# Mutating a minibinder against plasmid maintenance system killer protein

The target was plasmid maintenance system killer protein, from the Terrabacteria group.

Target sequence: MEIIYDDNEVEKVFNDFEMMKRKKGAEITRKIKNRYDILVAAINFMEYLNITPGKPHALQQNRKGQYAVSVDKNKRLIIEPITDNNDLSPKALEKCEKVIIKGVIDYHGGKETTYIP

Starting binder: MKIKILFYELKRQGLTFEEFTKKVKEEYPEGFESGSSYAALRNPEALFIIYQAYMNDPDDEDEYEELLR

Predicted starting complex, target first:
């Protein structure tokens, strides 16, 4: 799929996995890269949801329209599919070929903090 | 029904990529047909990325159990 980034700081990190490894560690970077590489390889967002490990799922409330996929116990990659009229039906997601990477969020003790950028 | 169930089951068998590929083709042949919803399966590079994602992640037992329900 086509990938765009929420801002330049997210883009810098996802365009330099060697830097990500130096700053965050090899193990977490390997998992993030696996989730990223599947996102590149999938033809649409519905395929991504069906094939990707880490329990990808829709988010609610202040992140409505965004999806999370686990990269470790407490960290999730946040992805926003781009669809016509913000339609998130399965049929619309089968037509979705463009996504925004929002970053990686750390969920710890009911608290959300930015992990990447 | 879901292809993820198959991927998790194959993960447990400790397969090589070649063995994994053969099993996926055997158990889910319609995914390899032209025009299927699973274009990544027909791309060997993409299928290898999927294989690595499942084989190198020790801790997704919760998703597998949830899918079986």

All structures and binding outcomes here were predicted by computer, and none was measured.

## Phe7 to Tyr, Ser37 to Glu, Ile49 to Asn, Ile50 to Met

Given these four mutations, the starting binder was predicted to bind far worse. Its Phe7 and Ile50 had rested against target Ile51, and its Ile49 against target Asp37 and Ile38. The mutant could not be placed reliably, so disrupted hydrophobic packing was only a possible cause.

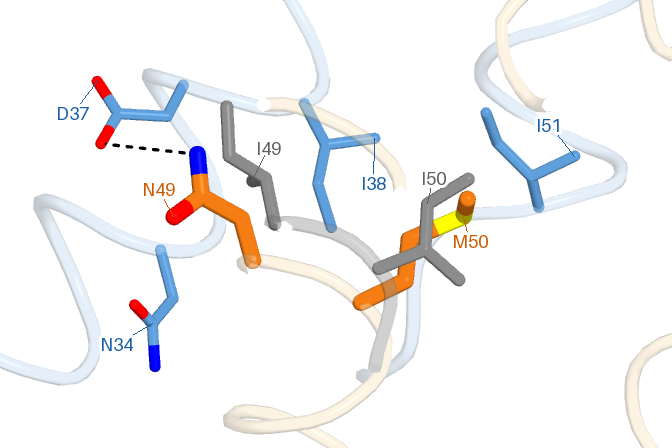
Ile49 to Asn and Ile50 to Met, with old side chains gray, new ones orange, and target Asn34, Asp37, Ile38 and Ile51 blue. Each close-up shows one of several predicted models, with close polar atoms joined by dashes; the description keeps to bonds found in a majority of the models.

## Phe7 to Leu, Asp57 to Asn, Glu63 to Leu

The prediction for this trio was a large impairment. Binder Leu7 still met target Ile51, but Asn57 gave up salt bridges to target Lys31 and Arg35, and Leu63 lost hydrogen bonds to the target's Gly54 and Lys55 backbone. Removing two acids from beside a basic surface plausibly hurt.

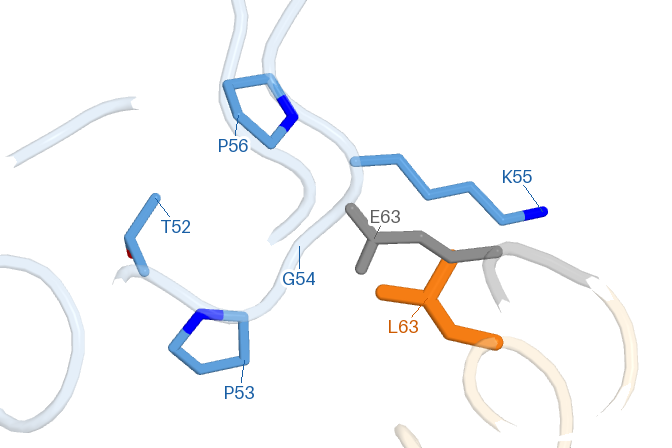
Glu63 to Leu beside target Gly54 and Lys55.

## Ile3 to His, Ala39 to His, Tyr54 to Val

This mutant looked far weaker than the parent in the model, with no dependable binding position. Binder Ala39 had touched target Ile43, while Tyr54 had covered target Pro53 and hydrogen-bonded to the target's Ile51 backbone, a bond valine's side chain cannot make.

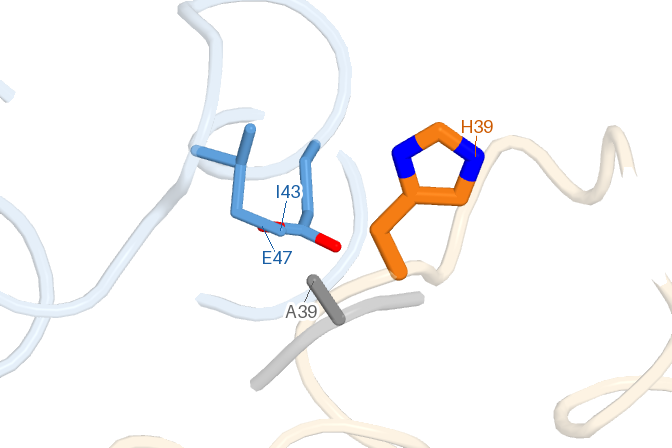
Ala39 to His beside target Ile43 and Glu47.

## Gly31 to Phe, Ile49 to Leu, Pro58 to Glu

With these mutations, the binder was expected to bind better, and it became the parent. Its residue 49 stayed against target Asp37, left Ile38 and gained a backbone hydrogen bond to target Asn34. Binder Tyr38 also bonded to target Asn50. Binder Phe31 and Glu58 made little or no contact, though neither could be ruled out.

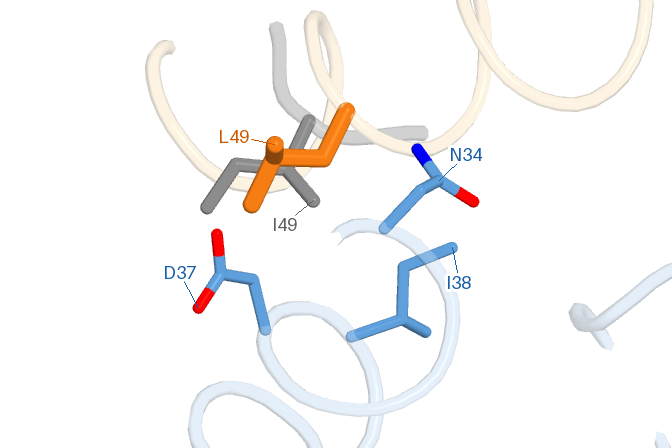
Ile49 to Leu beside target Asn34, Asp37 and Ile38.

## Lys4 to Trp, Glu58 to Ala

The computed verdict on this pair was a probable impairment. Binder Lys4 had donated hydrogen bonds to the backbone of target Leu49 and Thr52. Tryptophan leaned on target Lys55 instead, perhaps explaining why that lysine lost its salt bridge with binder Glu66.

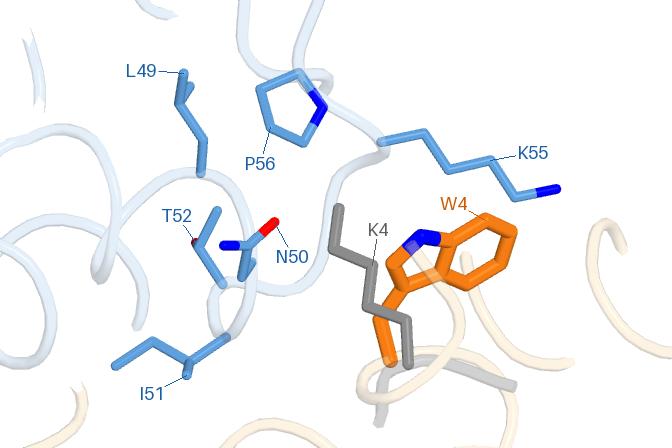
Lys4 to Trp beside target Leu49, Thr52 and Lys55.

## Tyr8 to Leu, Glu58 to Gln

This mutant looked like a poorer binder than the parent in the prediction. Binder Tyr8 had only grazed target Pro53 and Gly54, as Glu58 had target Lys31. Both replacements lost touch, but such faint contacts did not explain the result.

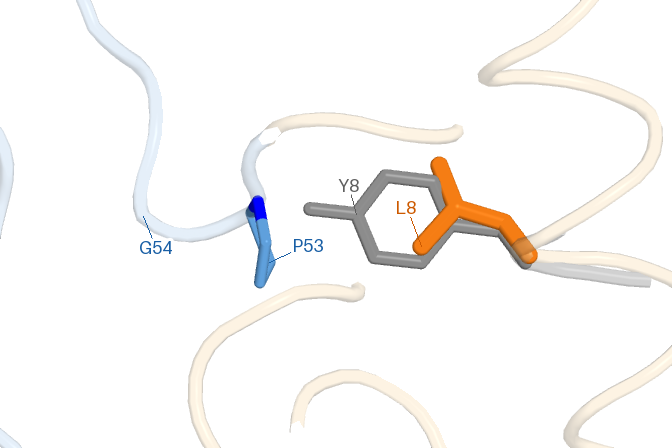
Tyr8 to Leu beside target Pro53 and Gly54.

## Ile3 to Val, Val24 to Gly, Ala39 to Pro, Glu65 to Gln

Given this set, the binder was predicted to bind better, and all four mutations were carried forward. Binder Val3 settled against target Asn50, while Pro39 kept contact with target Ile43 and traded a backbone hydrogen bond to target Glu47 for packing. Proline may have stiffened the loop, but its share was not isolated. Binder Gly24 and Gln65 made no lasting contact.

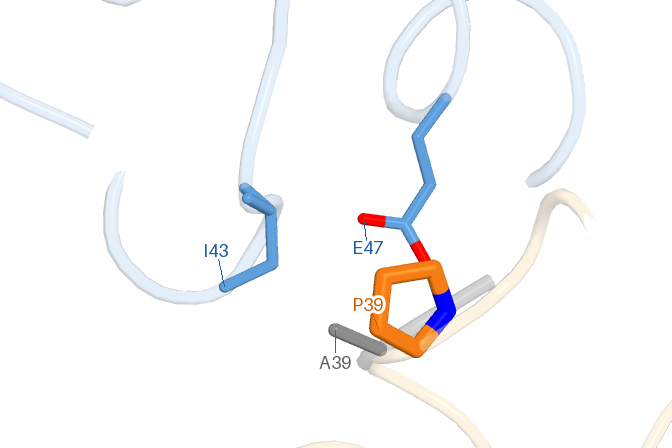
Ala39 to Pro beside target Ile43 and Glu47.

## Tyr8 to Lys, Glu66 to Ala

The forecast for these two mutations was weaker binding. Binder Lys8 found no steady partner, and Ala66 could not keep the salt bridge to target Lys55. Binder Asp60 paired with that lysine instead, apparently without making up the difference.

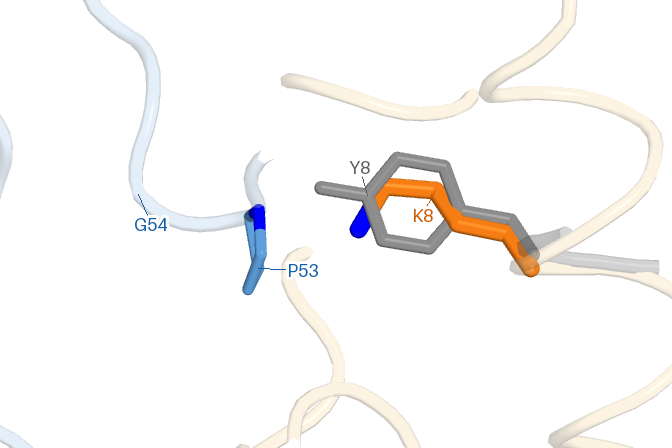
Tyr8 to Lys beside target Pro53 and Gly54.

## Leu49 to Ile, Glu66 to Val

As modelled, this mutant looked worse than the parent. Binder Ile49 regained contact with target Ile38, but Val66 dropped the salt bridge to target Lys55. The charge pair may have been worth more than the extra packing.

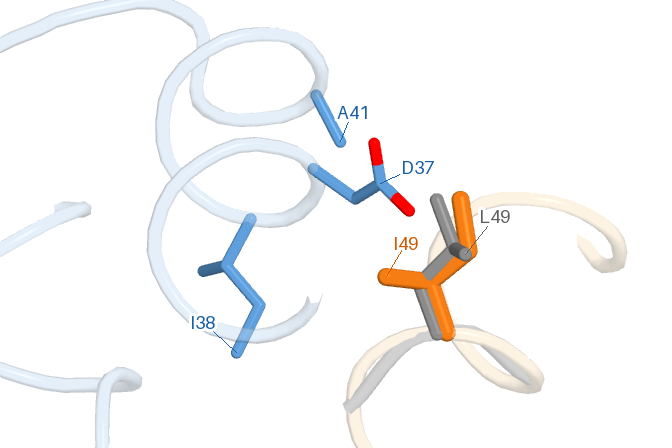
Leu49 to Ile beside target Asp37, Ile38 and Ala41.

## Ser37 to Asn, Pro39 to Thr, Glu63 to Val

With these three changes, the binder was expected to bind far worse. Its Thr39 restored the backbone hydrogen bond to target Glu47, and its Asn37 remained peripheral. However, target Lys55 lost both its hydrogen bond with binder residue 63 and its salt bridge with binder Glu66, a likely source of the decline.

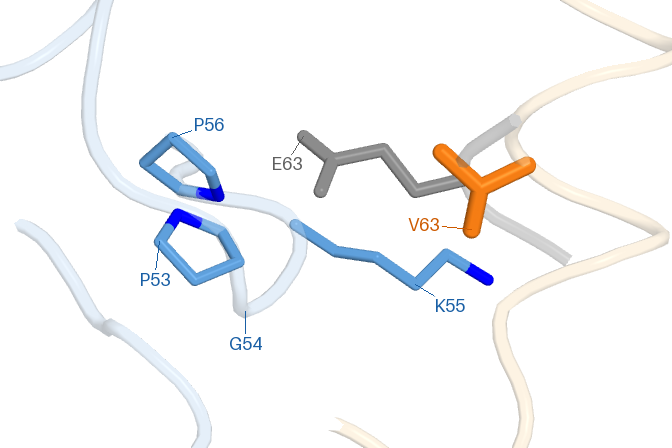
Glu63 to Val beside target Gly54 and Lys55.

## Tyr38 to Glu, Tyr54 to His, Glu58 to Asp

The predicted effect here was a large impairment. Binder Glu38 added a hydrogen bond to target Asn50, and His54 kept the bond to target Ile51, while Asp58 only brushed target Lys31. Thinner packing may have mattered more, since binder residues 7, 39 and 54 stopped resting on target Ile51, Glu47 and Thr52, respectively.

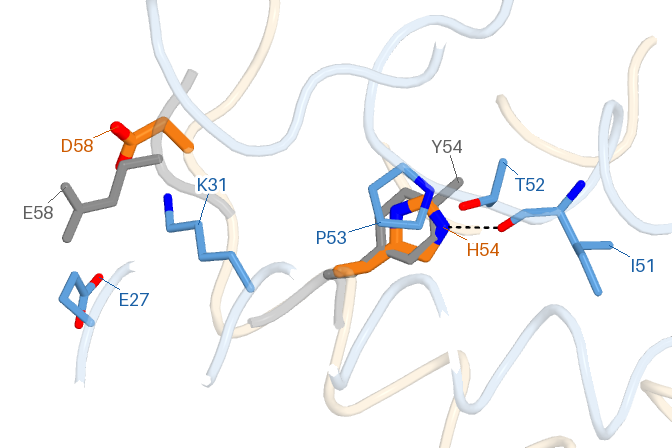
Tyr54 to His and Glu58 to Asp with target Lys31, Ile51, Thr52 and Pro53.

## Tyr38 to Lys, Asn56 to Gln

This mutant looked far poorer than the parent in the model. Binder Lys38 still touched target Asn50, and Gln56 added a hydrogen bond to target Arg30. Binder Pro39 and Ala53 slipped off target Glu47 and Asn34, but that hardly explained so large a drop.

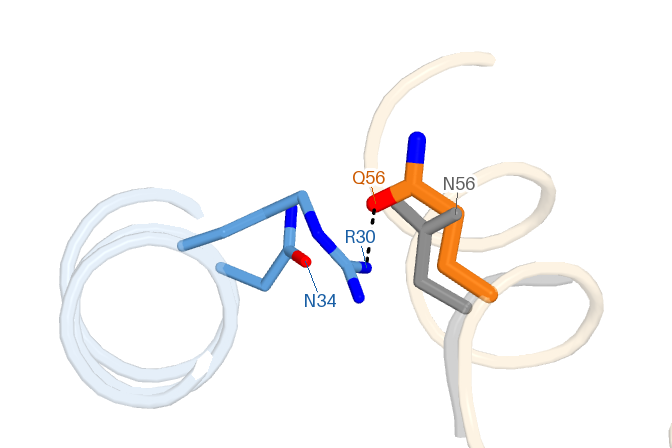
Asn56 to Gln beside target Arg30 and Asn34.

## Tyr8 to Phe, Asp57 to Ser

Given this pair, the binder was predicted to bind better, making it the new parent. Its Phe8 had no steady contact, and its Ser57 surrendered a salt bridge to target Arg35. Meanwhile, binder Glu58 paired with target Lys31 and binder Glu63 nestled against target Gly54, suggesting a benefit through neighboring acids.

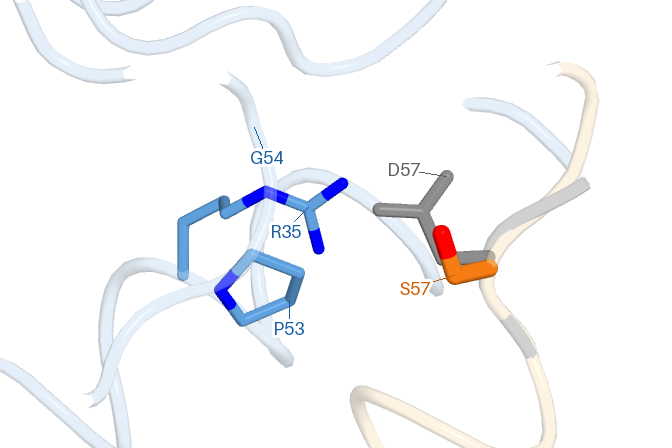
Asp57 to Ser beside target Arg35, Pro53 and Gly54.

## Leu49 to Ile, Glu58 to Arg

The computed outcome was a probable loss of affinity. Binder Arg58 forfeited the salt bridge to target Lys31 and brought positive charge near target Arg30, where repulsion was likely. Binder Ile49 reached target Ile38, but binder Ile50 lost that same contact.

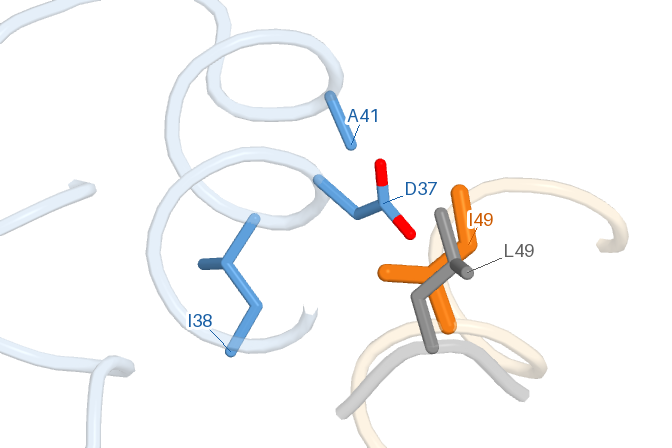
Leu49 to Ile beside target Asp37, Ile38 and Ala41.

## Pro39 to Glu, Ala53 to Arg

In the prediction, this mutant looked far worse than the parent. Binder Glu39 swapped packing on target Glu47 for a backbone hydrogen bond. Binder Arg53 formed a salt bridge with target Asp37, but left target Pro53 and approached the target's like-charged Lys33. Its bulk may also have pushed binder Asn56 off target Arg30.

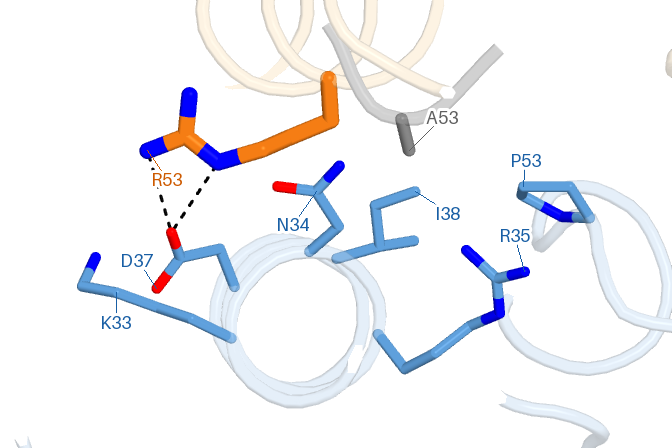
Ala53 to Arg beside target Lys33, Asp37 and Pro53.

## Leu49 to Ile, Ile50 to Asn, Tyr54 to Ile, Glu58 to Ile

With these four mutations, the binder was expected to bind far worse, and no trustworthy complex emerged. Its Ile50 had lain against target Ile38 and Ile51, and its Tyr54 had spanned target Ile51 through Pro53. Making one polar and removing the other's ring plausibly undermined this hydrophobic center.

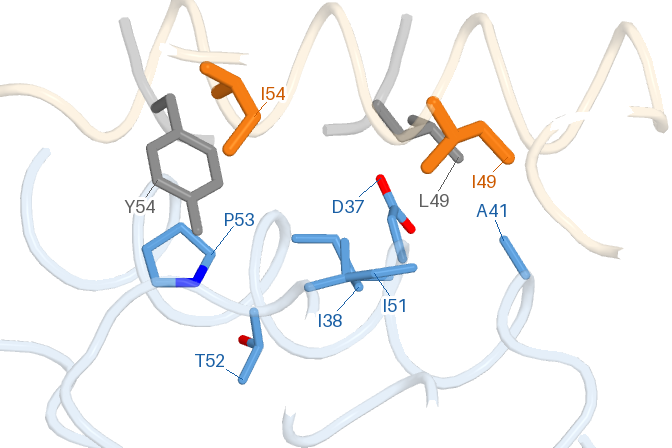
Tyr54 to Ile and Leu49 to Ile with target Asp37, Ile38, Ile51 and Pro53.

## Phe7 to Glu, Ala40 to Val, Glu58 to Asp

The forecast for this trio was a severe impairment, with the binder's placement left uncertain. Binder Glu7 put a charge where a ring had met target Ile51, and Val40 might have crowded the loop's backbone hydrogen bond to target Glu47. Both explanations remained guesses.

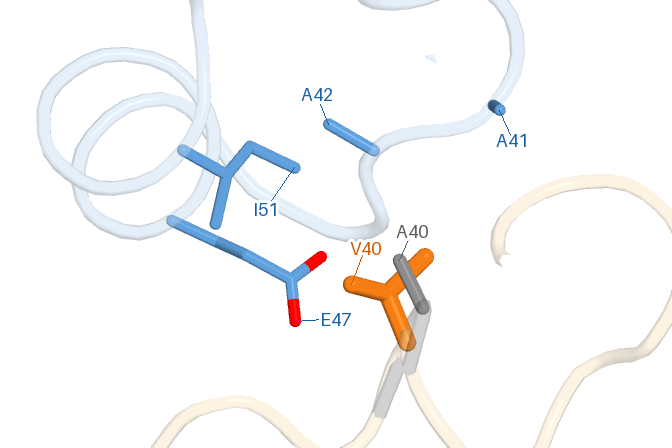
Ala40 to Val beside target Ala41, Ala42, Glu47 and Ile51.

## Gln52 to Leu, Ala53 to Leu

The double leucine mutant looked weaker than the parent as modelled. Binder Leu52 stayed marginal, while Leu53 added contact with target Arg35. Yet binder Phe7 and Tyr54 no longer packed against target Ile51, suggesting that the added bulk shifted the fit.

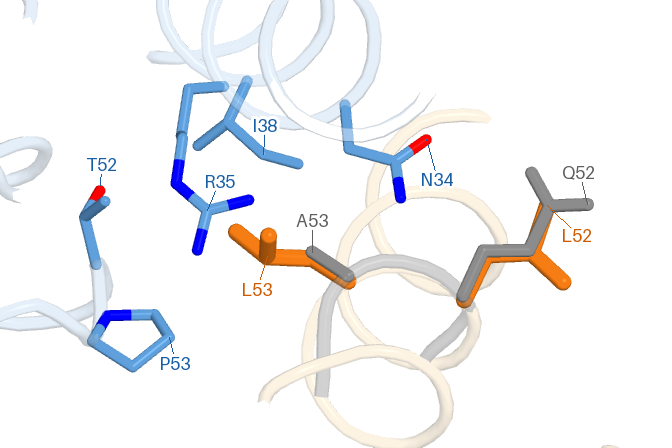
Ala53 to Leu and Gln52 to Leu beside target Asn34, Arg35, Ile38 and Pro53.

## Ala53 to Glu, Glu58 to Lys, Glu63 to Tyr

Given these changes, the binder was predicted to bind far worse. Its Glu53 gained a salt bridge to target Arg35, but Lys58 lost the one to target Lys31, and Tyr63 lost the hydrogen bonds to target Gly54 and Lys55. Binder Glu66 also let go of that lysine, so the losses probably outweighed the gain.

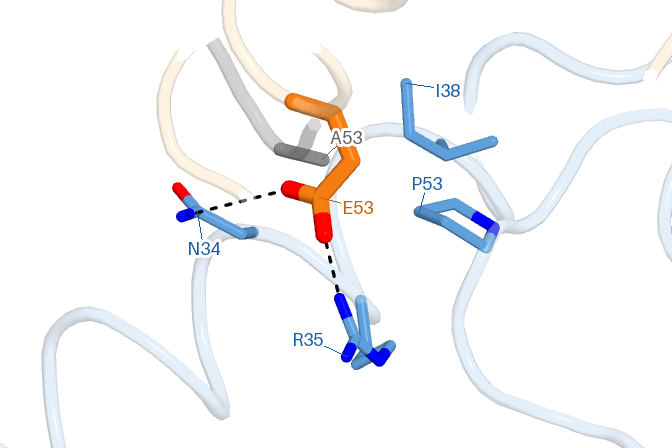
Ala53 to Glu beside target Asn34, Arg35, Ile38 and Pro53.

## The final design

The best design came from the Tyr8 to Phe, Asp57 to Ser mutant and was predicted to bind far better than the start. It also carried Ile3 to Val, Val24 to Gly, Gly31 to Phe, Ala39 to Pro, Ile49 to Leu, Pro58 to Glu and Glu65 to Gln.

Final sequence: MKVKILFFELKRQGLTFEEFTKKGKEEYPEFFESGSSYPALRNPEALFLIYQAYMNSEDDEDEYQELLR

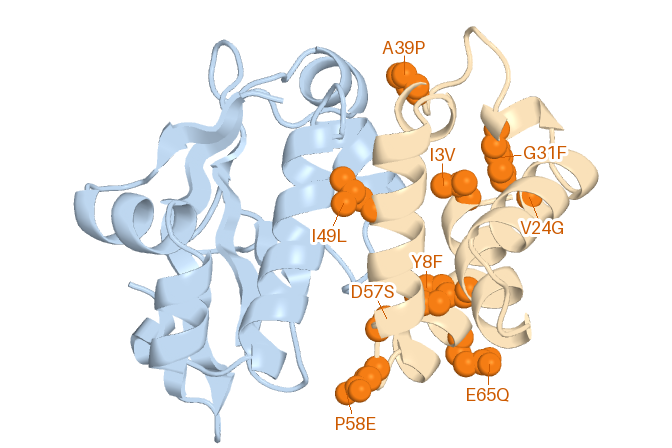
The final complex, with the target pale blue, the binder pale orange and side chains that differ from the start as orange spheres.

## What this target wants

Every mutant combined several changes, so preferences at single positions are inferences. The predictions favored hydrophobic cover for target Ile38, Ile51 and Pro53, supplied by binder Phe7, Ile50, Tyr54 and a small Ala53. They also favored binder Leu49 against target Asp37, and a loop of Tyr38, Pro39 and Ala40 along target Ile43, Glu47 and Asn50.

Around that center, they favored side chains that hydrogen-bond to the target's backbone: binder Lys4, Tyr54 and Glu63. Acids suited binder positions 58 and 66, facing target Lys31 and Lys55, although the acid at 57 was dispensable in one combination.

The predictions disfavored mutants with polar replacements at binder position 7 or 50, larger residues at 53, no tyrosine at 38 or 54, or no glutamate at 63 or 66, even when new contacts appeared elsewhere.